# Fitting a minibinder to an aromatic and acidic surface on a DUF433 protein

A tyrosine flanked by acidic side chains was the landmark of this site on the target, a DUF433 domain-containing protein. With a nearby methionine and phenylalanine, it formed a small hydrophobic patch on a strongly negative face. The binder was a helical minibinder of 73 residues.

Target sequence: MNYRDIITIEPEKRGGKPCVRGLRITVYEVLEYLASDMTEAEILDDFPDLTREDLKACIAYAADRERRFMATPLSA

Starting binder: SVEAAEAEAERLVAPMREYPAYREFPIEEIERRIEKQERYAREYEAAGDLRSIRVRAVVRLLREILAEKRAQQ

The two are predicted to dock like this:
Amino acid sequence: MNYRDIITIEPEKRGGKPCVRGLRITVYEVLEYLASDMTEAEILDDFPDLTREDLKACIAYAADRERRFMATPLSA
Amino acid sequence: SVEAAEAEAERLVAPMREYPAYREFPIEEIERRIEKQERYAREYEAAGDLRSIRVRAVVRLLREILAEKRAQQ
């Protein structure tokens, strides 16, 4: 999944946190919903501007960030 | 537990309060969403599923928004 066309960072929105397609919902908020007991259908119903592709982009963004941090040893 | 489910519901619903799209919906759309969410809540309650607590919190938020929009007409 290539998330670059979906995940945006704009300095004037949410303090520069990564958001979905310039919407005011952050990647972090989407990931918390995905980690909760909400179903994908419930998330998409509650946030009608989101698509299934947007949810996958948030996951891909997080996976890519985690993969890059795996190249750096943890000190504690 | 019911207390844990209530805390989770509050945490998940709070960002929805700040999500501007709900206040941009016409009244009819908000009413339709309330009916849909109430149906989900009843289904969860019939199954003994505490997810009903979160769904009922979403309904309360939608009713607040509906009341605000009706007051503006």

All structures here were computed, as was every gain, loss or tie, and none was measured.

In the starting model, binder helix 1 lay across target E29, E32, Y33 and F47. Binder Y19, Y22 and F25 met the target's D46–D49 stretch, while helices 3 and 4 faced its D37, E42, D45 and D46. Each round mutated the incumbent, meaning the best binder design so far, and was compared with it.

## Helix 1 beside target Y33

In round 1, the E8F variant was a better predicted binder than the starting design. The glutamate on helix 1 had only grazed target S36, whereas the phenylalanine rested against target E32, Y33, S36 and M38. Covering that patch while removing a negative charge probably outweighed the hydrogen bonds lost by binder L12 and Y19. E8F was carried forward.

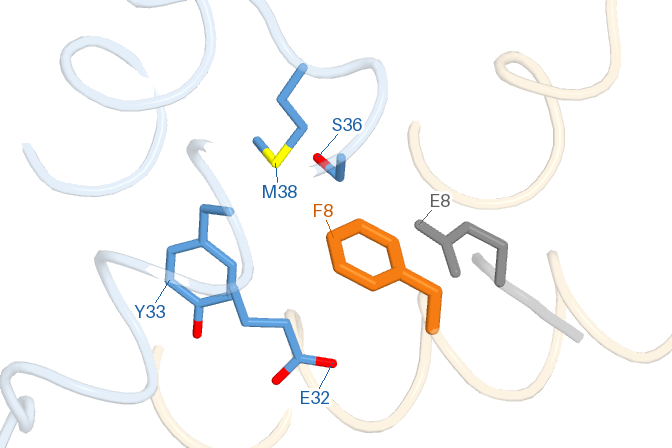
E8F, with the old side chain in gray, the new one in orange, and target E32, Y33, S36 and M38 in blue. Dashes in these pictures mark polar contacts in a single prediction; the description keeps to bonds found in a majority of the models.

Applied to the new incumbent in round 2, F8M disfavored modelled binding. Methionine kept no lasting contact with the target, suggesting that a flexible hydrophobic chain could not stand in for the broad ring.

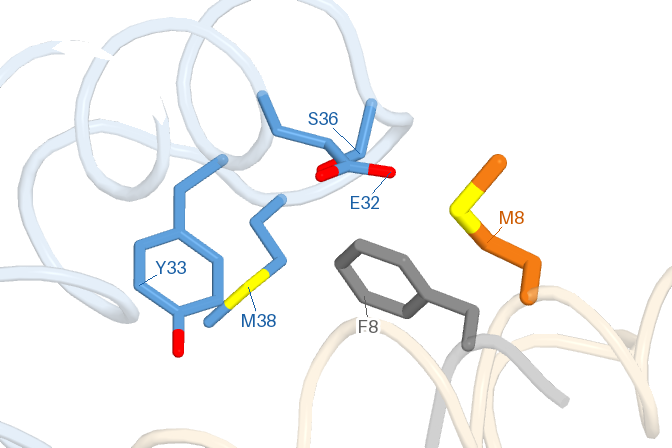
F8M beside target E32, Y33, S36 and M38.

Round 3 paired F8R with F25L and weakened predicted binding. Binder F8 had covered the target's Y33 patch, and F25, in a loop, had leaned on target P48. The variant could not be placed reliably, so its contacts were unknown, and neither mutation could be blamed alone.

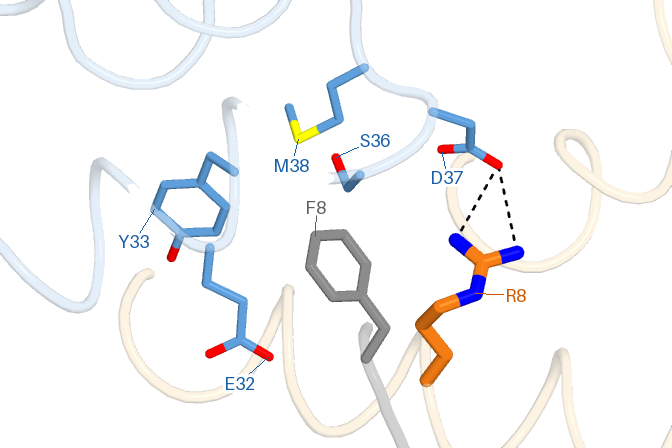
F8R near target E32, Y33, S36, D37 and M38.

With F8Q in round 4, computed engagement of the target waned. Glutamine merely brushed target S36 and D37, and its polar amide was presumably a poor cover for Y33 and M38.

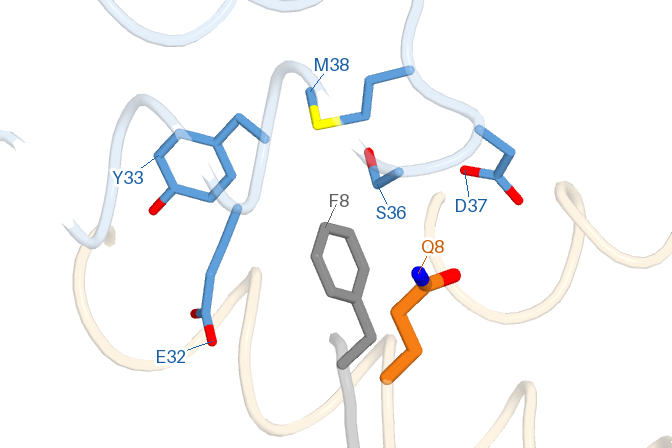
F8Q with target E32, Y33, S36, D37 and M38.

Round 5's F8A variant was a worse predicted binder than the incumbent. Alanine made no stable contact with the target. Binder L12 regained its backbone hydrogen bond to target Y33, as it had with methionine and glutamine, but this evidently did not compensate for the ring. F8 stayed.

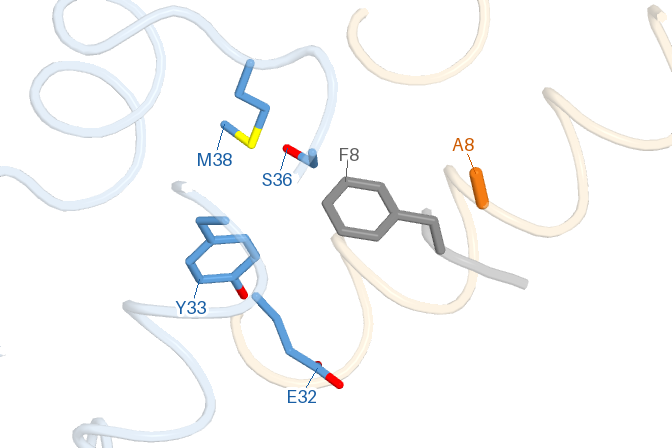
F8A facing target E32, Y33, S36 and M38.

## Along the target's D37–D49 stretch

Applied together in round 6, A21L and R33K were about neutral for modelled binding. On helix 2, leucine settled against target P48 and D49, which alanine had hardly reached. On helix 3, lysine kept arginine's hydrogen bond to the backbone of target D45 but lost the salt bridge. The effects may have cancelled, or both may have been small. Neither mutation was kept.

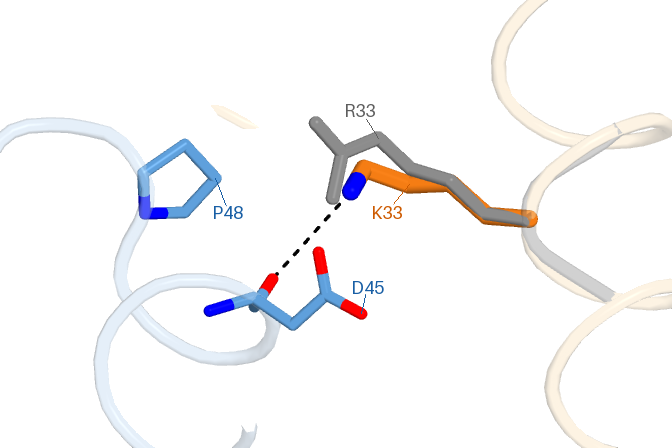
R33K beside target D45 and P48.

R54V, in round 7, greatly weakened predicted binding. From helix 4, the arginine had formed salt bridges with target D37 and E42 while lying against M38. The variant had no dependable pose, but a short, uncharged valine could not have supplied those bridges.

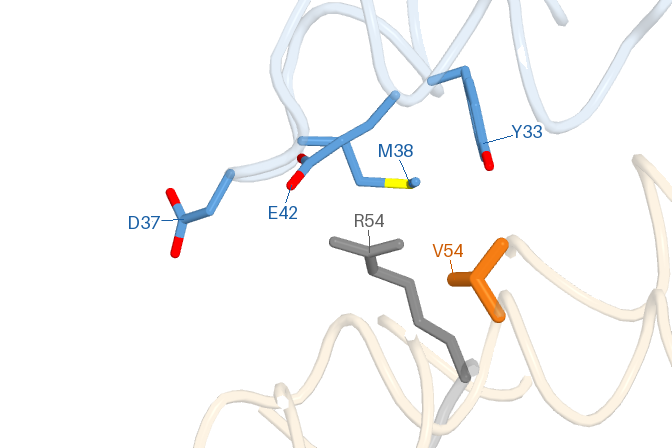
R54V with target Y33, D37, M38 and E42.

Computed engagement fell sharply with M16F in round 8. The helix 1 methionine had fitted against target D46 and F47, and the variant gave no trustworthy arrangement to inspect. A rigid ring may have been too bulky for a space that suited a flexible chain.

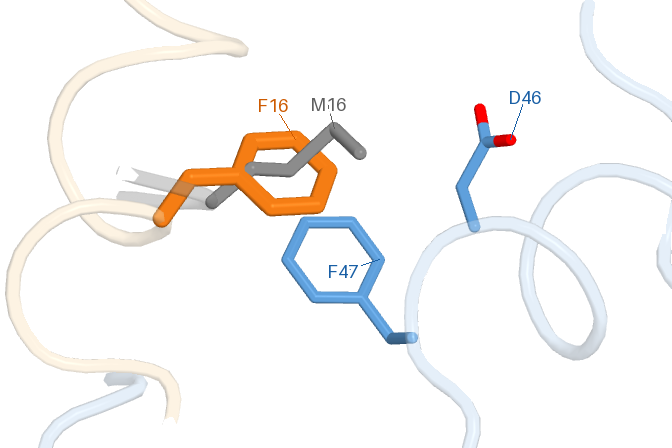
M16F next to target D46 and F47.

In round 9, the R54M variant was a far worse predicted binder than the incumbent, and its placement was uncertain. Methionine offered much of arginine's length without its charge, which pointed to the salt bridges with target D37 and E42 as the important loss. The incumbent still carried only E8F.

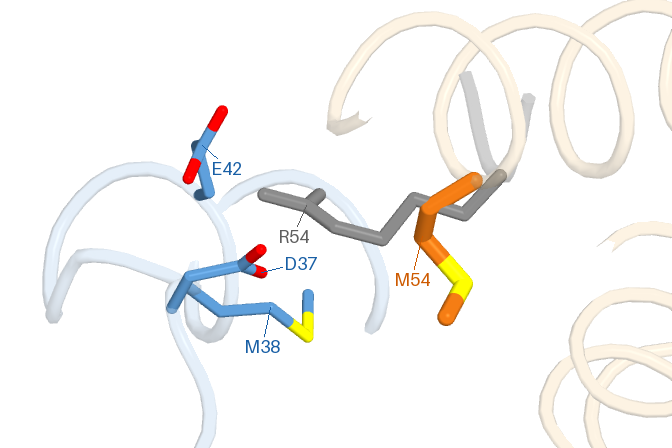
R54M, laid onto the earlier design's pose, with target D37, M38 and E42.

## The middle of helix 1, over target E32 and Y33

Applied to the incumbent in round 10, L12V favored modelled binding. Leucine had touched target Y33, M38 and F47, and valine kept Y33 and F47. Binder R11 gained a backbone hydrogen bond to target Y33, so the smaller residue may have let the helix seat better. The contacts did not fully explain the gain, since binder R54 lost its salt bridge to target D37 and binder D49 came close to that same acid. L12V was carried forward.

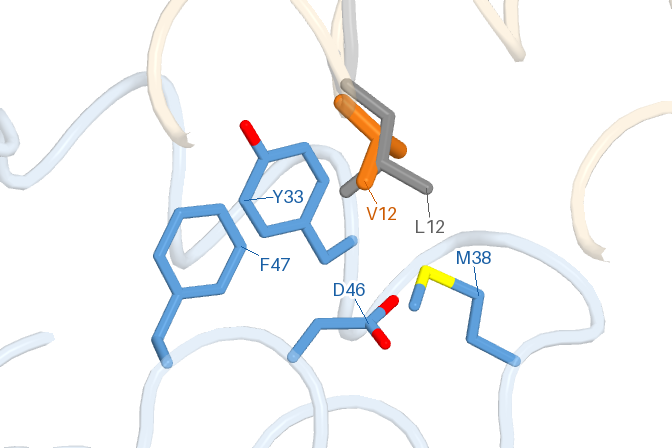
L12V among target Y33, M38, D46 and F47.

Round 11's V12I weakened predicted binding. Isoleucine retained valine's contacts and reached target M38, as leucine had. Both larger residues thus ranked below valine despite touching more of the target, which suggested limited room. V12 stayed.

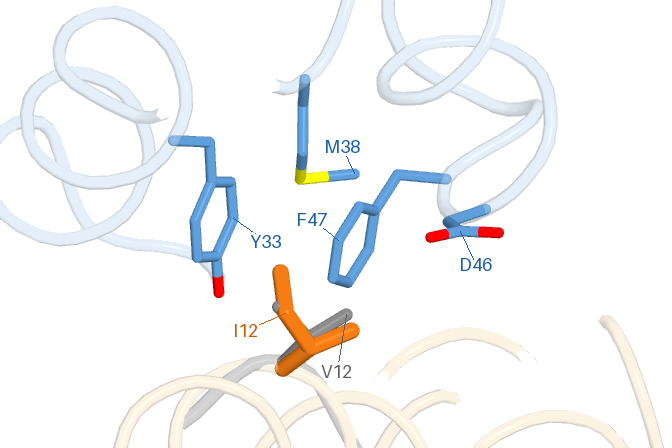
V12I among target Y33, M38, D46 and F47.

With R11Q and Y40P in round 12, computed engagement persisted about unchanged. Glutamine kept the backbone hydrogen bond to target Y33 but gave up the salt bridge and packing with E32. On helix 3, proline lost tyrosine's faint contact with target D45. Those lost contacts seemed dispensable, although proline is generally risky within a helix. The pair was not kept.

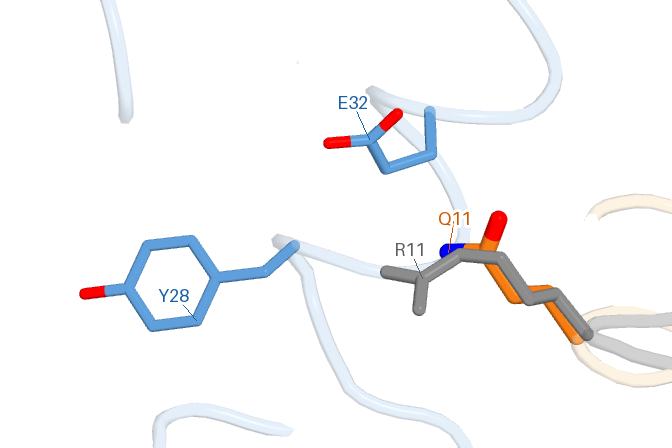
R11Q near target Y28 and E32.

## Around the target's P48 loop and E42

Round 13's variant, Y19G with V55R, was a far better predicted binder than the incumbent. The loop tyrosine had lain against target F47, P48 and D49. Glycine only skimmed D49, but neighboring binder P20 now nestled against target L23 and D49. On helix 4, where valine had made no steady contact, R55 lay along target E42 and formed a salt bridge with D46.

Glycine may have let the loop settle differently, while arginine added a complementary charge. Neither was tried alone, so the credit could not be divided. Both were carried forward.

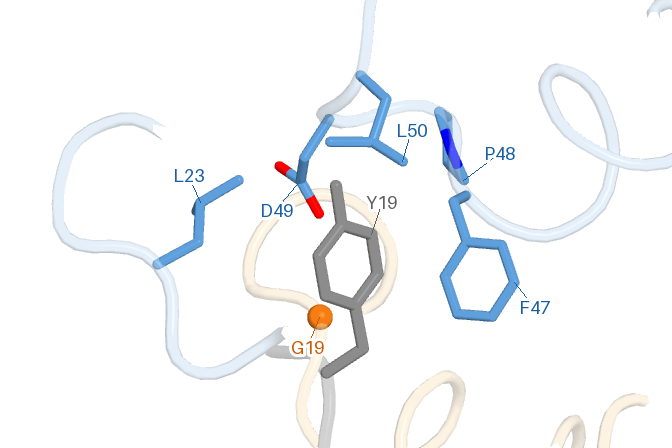
Y19G with target L23, F47, P48, D49 and L50.

Applied to this incumbent in round 14, Y22W disfavored modelled binding. The helix 2 tyrosine had hydrogen-bonded to the backbone of target D45 and D46. Tryptophan kept the D46 bond and the packing on target P48, but lost the D45 bond. Binder P20 also lost its packing, perhaps because the larger ring displaced the start of the helix.

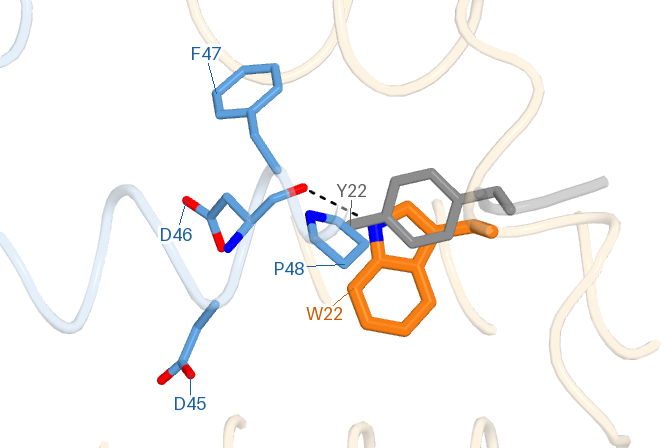
Y22W beside target D45, D46, F47 and P48.

In round 15, P20R with R54V weakened predicted binding. Neither new side chain held a contact, so proline's packing on target L23 and D49 disappeared along with arginine's hold on target D37, M38 and E42. Round 7 made R54V a likely contributor, leaving the cost of P20R unresolved. The drop was milder this time, possibly because binder R55 now also served the acidic patch.

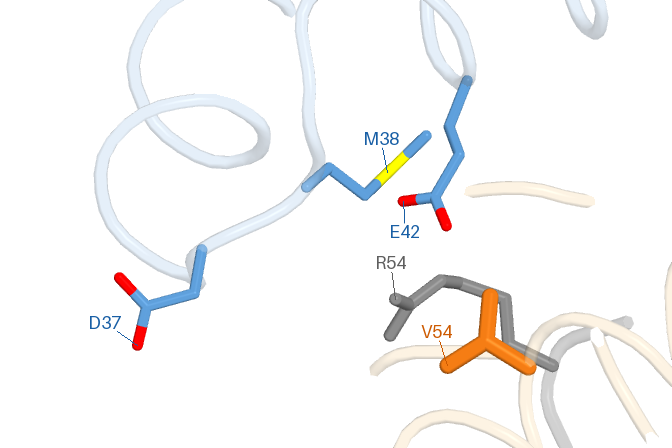
R54V facing target D37, M38 and E42.

Computed engagement waned with P15K and R55K in round 16. On helix 1, K15 retained proline's contacts with target E29 and F47, reached I25 and formed a salt bridge with E29, but it also approached the target's positive R14. Binder K55 bridged to target E42 instead of D46. Repulsion, the changed partner, or the contacts lost by binder R11 and V12 could each have contributed. The incumbent stood.

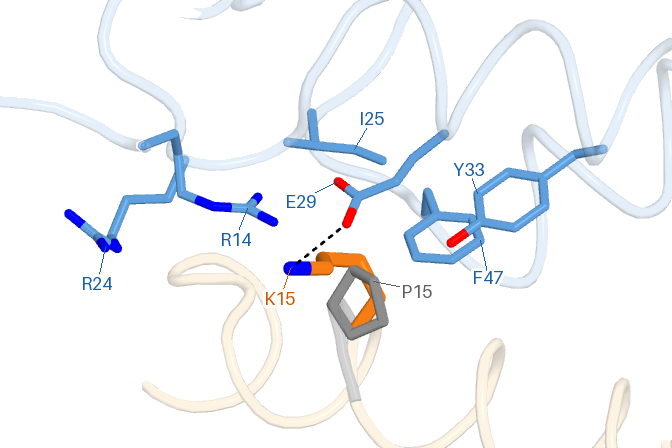
P15K with target R14, R24, I25, E29, Y33 and F47.

## Helix 3 opposite target D45 and D46

In round 17, the Q37L variant was a far worse predicted binder than the incumbent. Glutamine had only lightly touched target D45 and D46, and leucine made no persistent contact. Farther away, binder P20 lost its packing and A21 its backbone hydrogen bond to target D49. The local contacts hardly explained so large a drop, though a nonpolar group beside those carboxylates may have been costly.

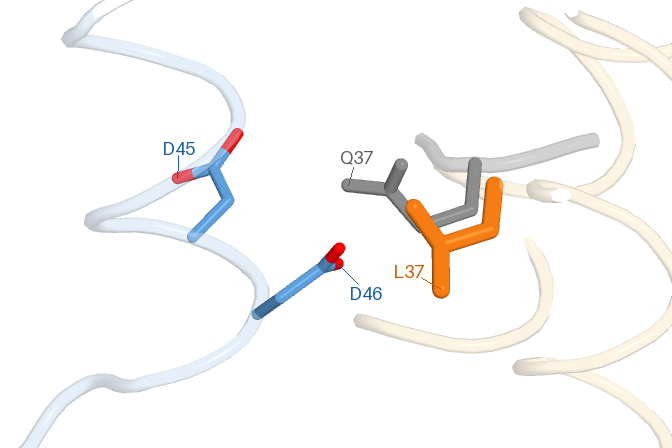
Q37L opposite target D45 and D46.

Applied in round 18, Q37H was roughly neutral for modelled binding. Histidine brushed the same target acids as glutamine, consistent with a preference for a polar residue here. It was not kept.

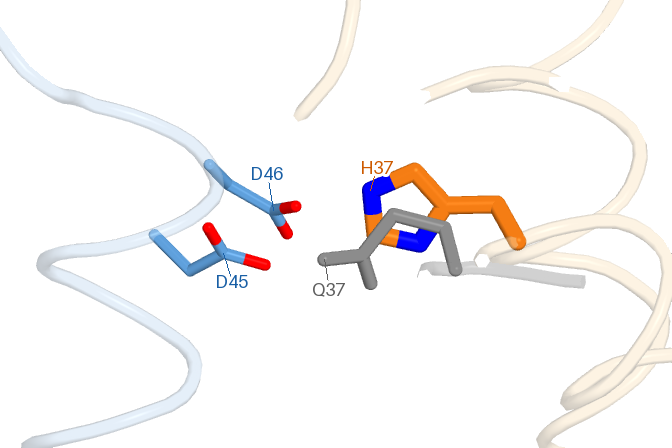
Q37H opposite target D45 and D46.

## The whole interface

The best design was the incumbent from round 13, carrying E8F, L12V, Y19G and V55R. It was predicted to bind far better than the start, and its interface was modelled with confidence.

Final binder: SVEAAEAFAERVVAPMREGPAYREFPIEEIERRIEKQERYAREYEAAGDLRSIRRRAVVRLLREILAEKRAQQ

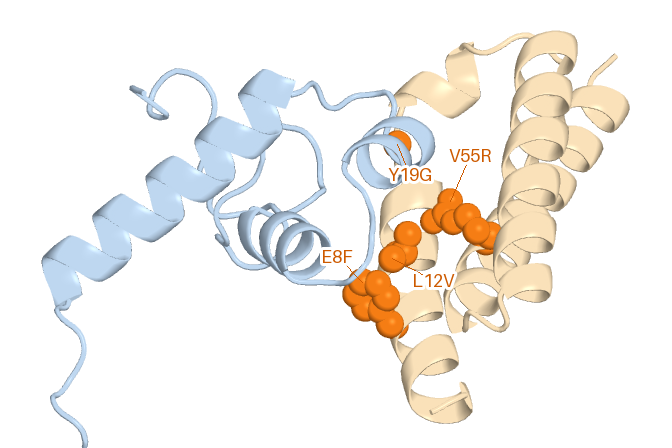
The final complex, with the target in pale blue, the binder in pale orange, and side chains that differ from the start as orange spheres.

Over the target's Y33, M38 and F47, the predictions favored carefully sized hydrophobic residues on the binder: an aromatic ring at 8, a compact valine at 12 and a flexible methionine at 16. Against target D37, E42 and D46, they favored arginine at binder position 54, with another at 55 that was introduced together with glycine at 19. Near the target's D45–D49 stretch, they preferred tyrosine at binder position 22 and polar glutamine or histidine at 37, with P20 supplying packing in the model.

The same predictions argued against removing the binder's ring at 8, adding bulk at 12, 16 or 22, neutralizing position 54, or placing leucine at 37 beside the target's acids.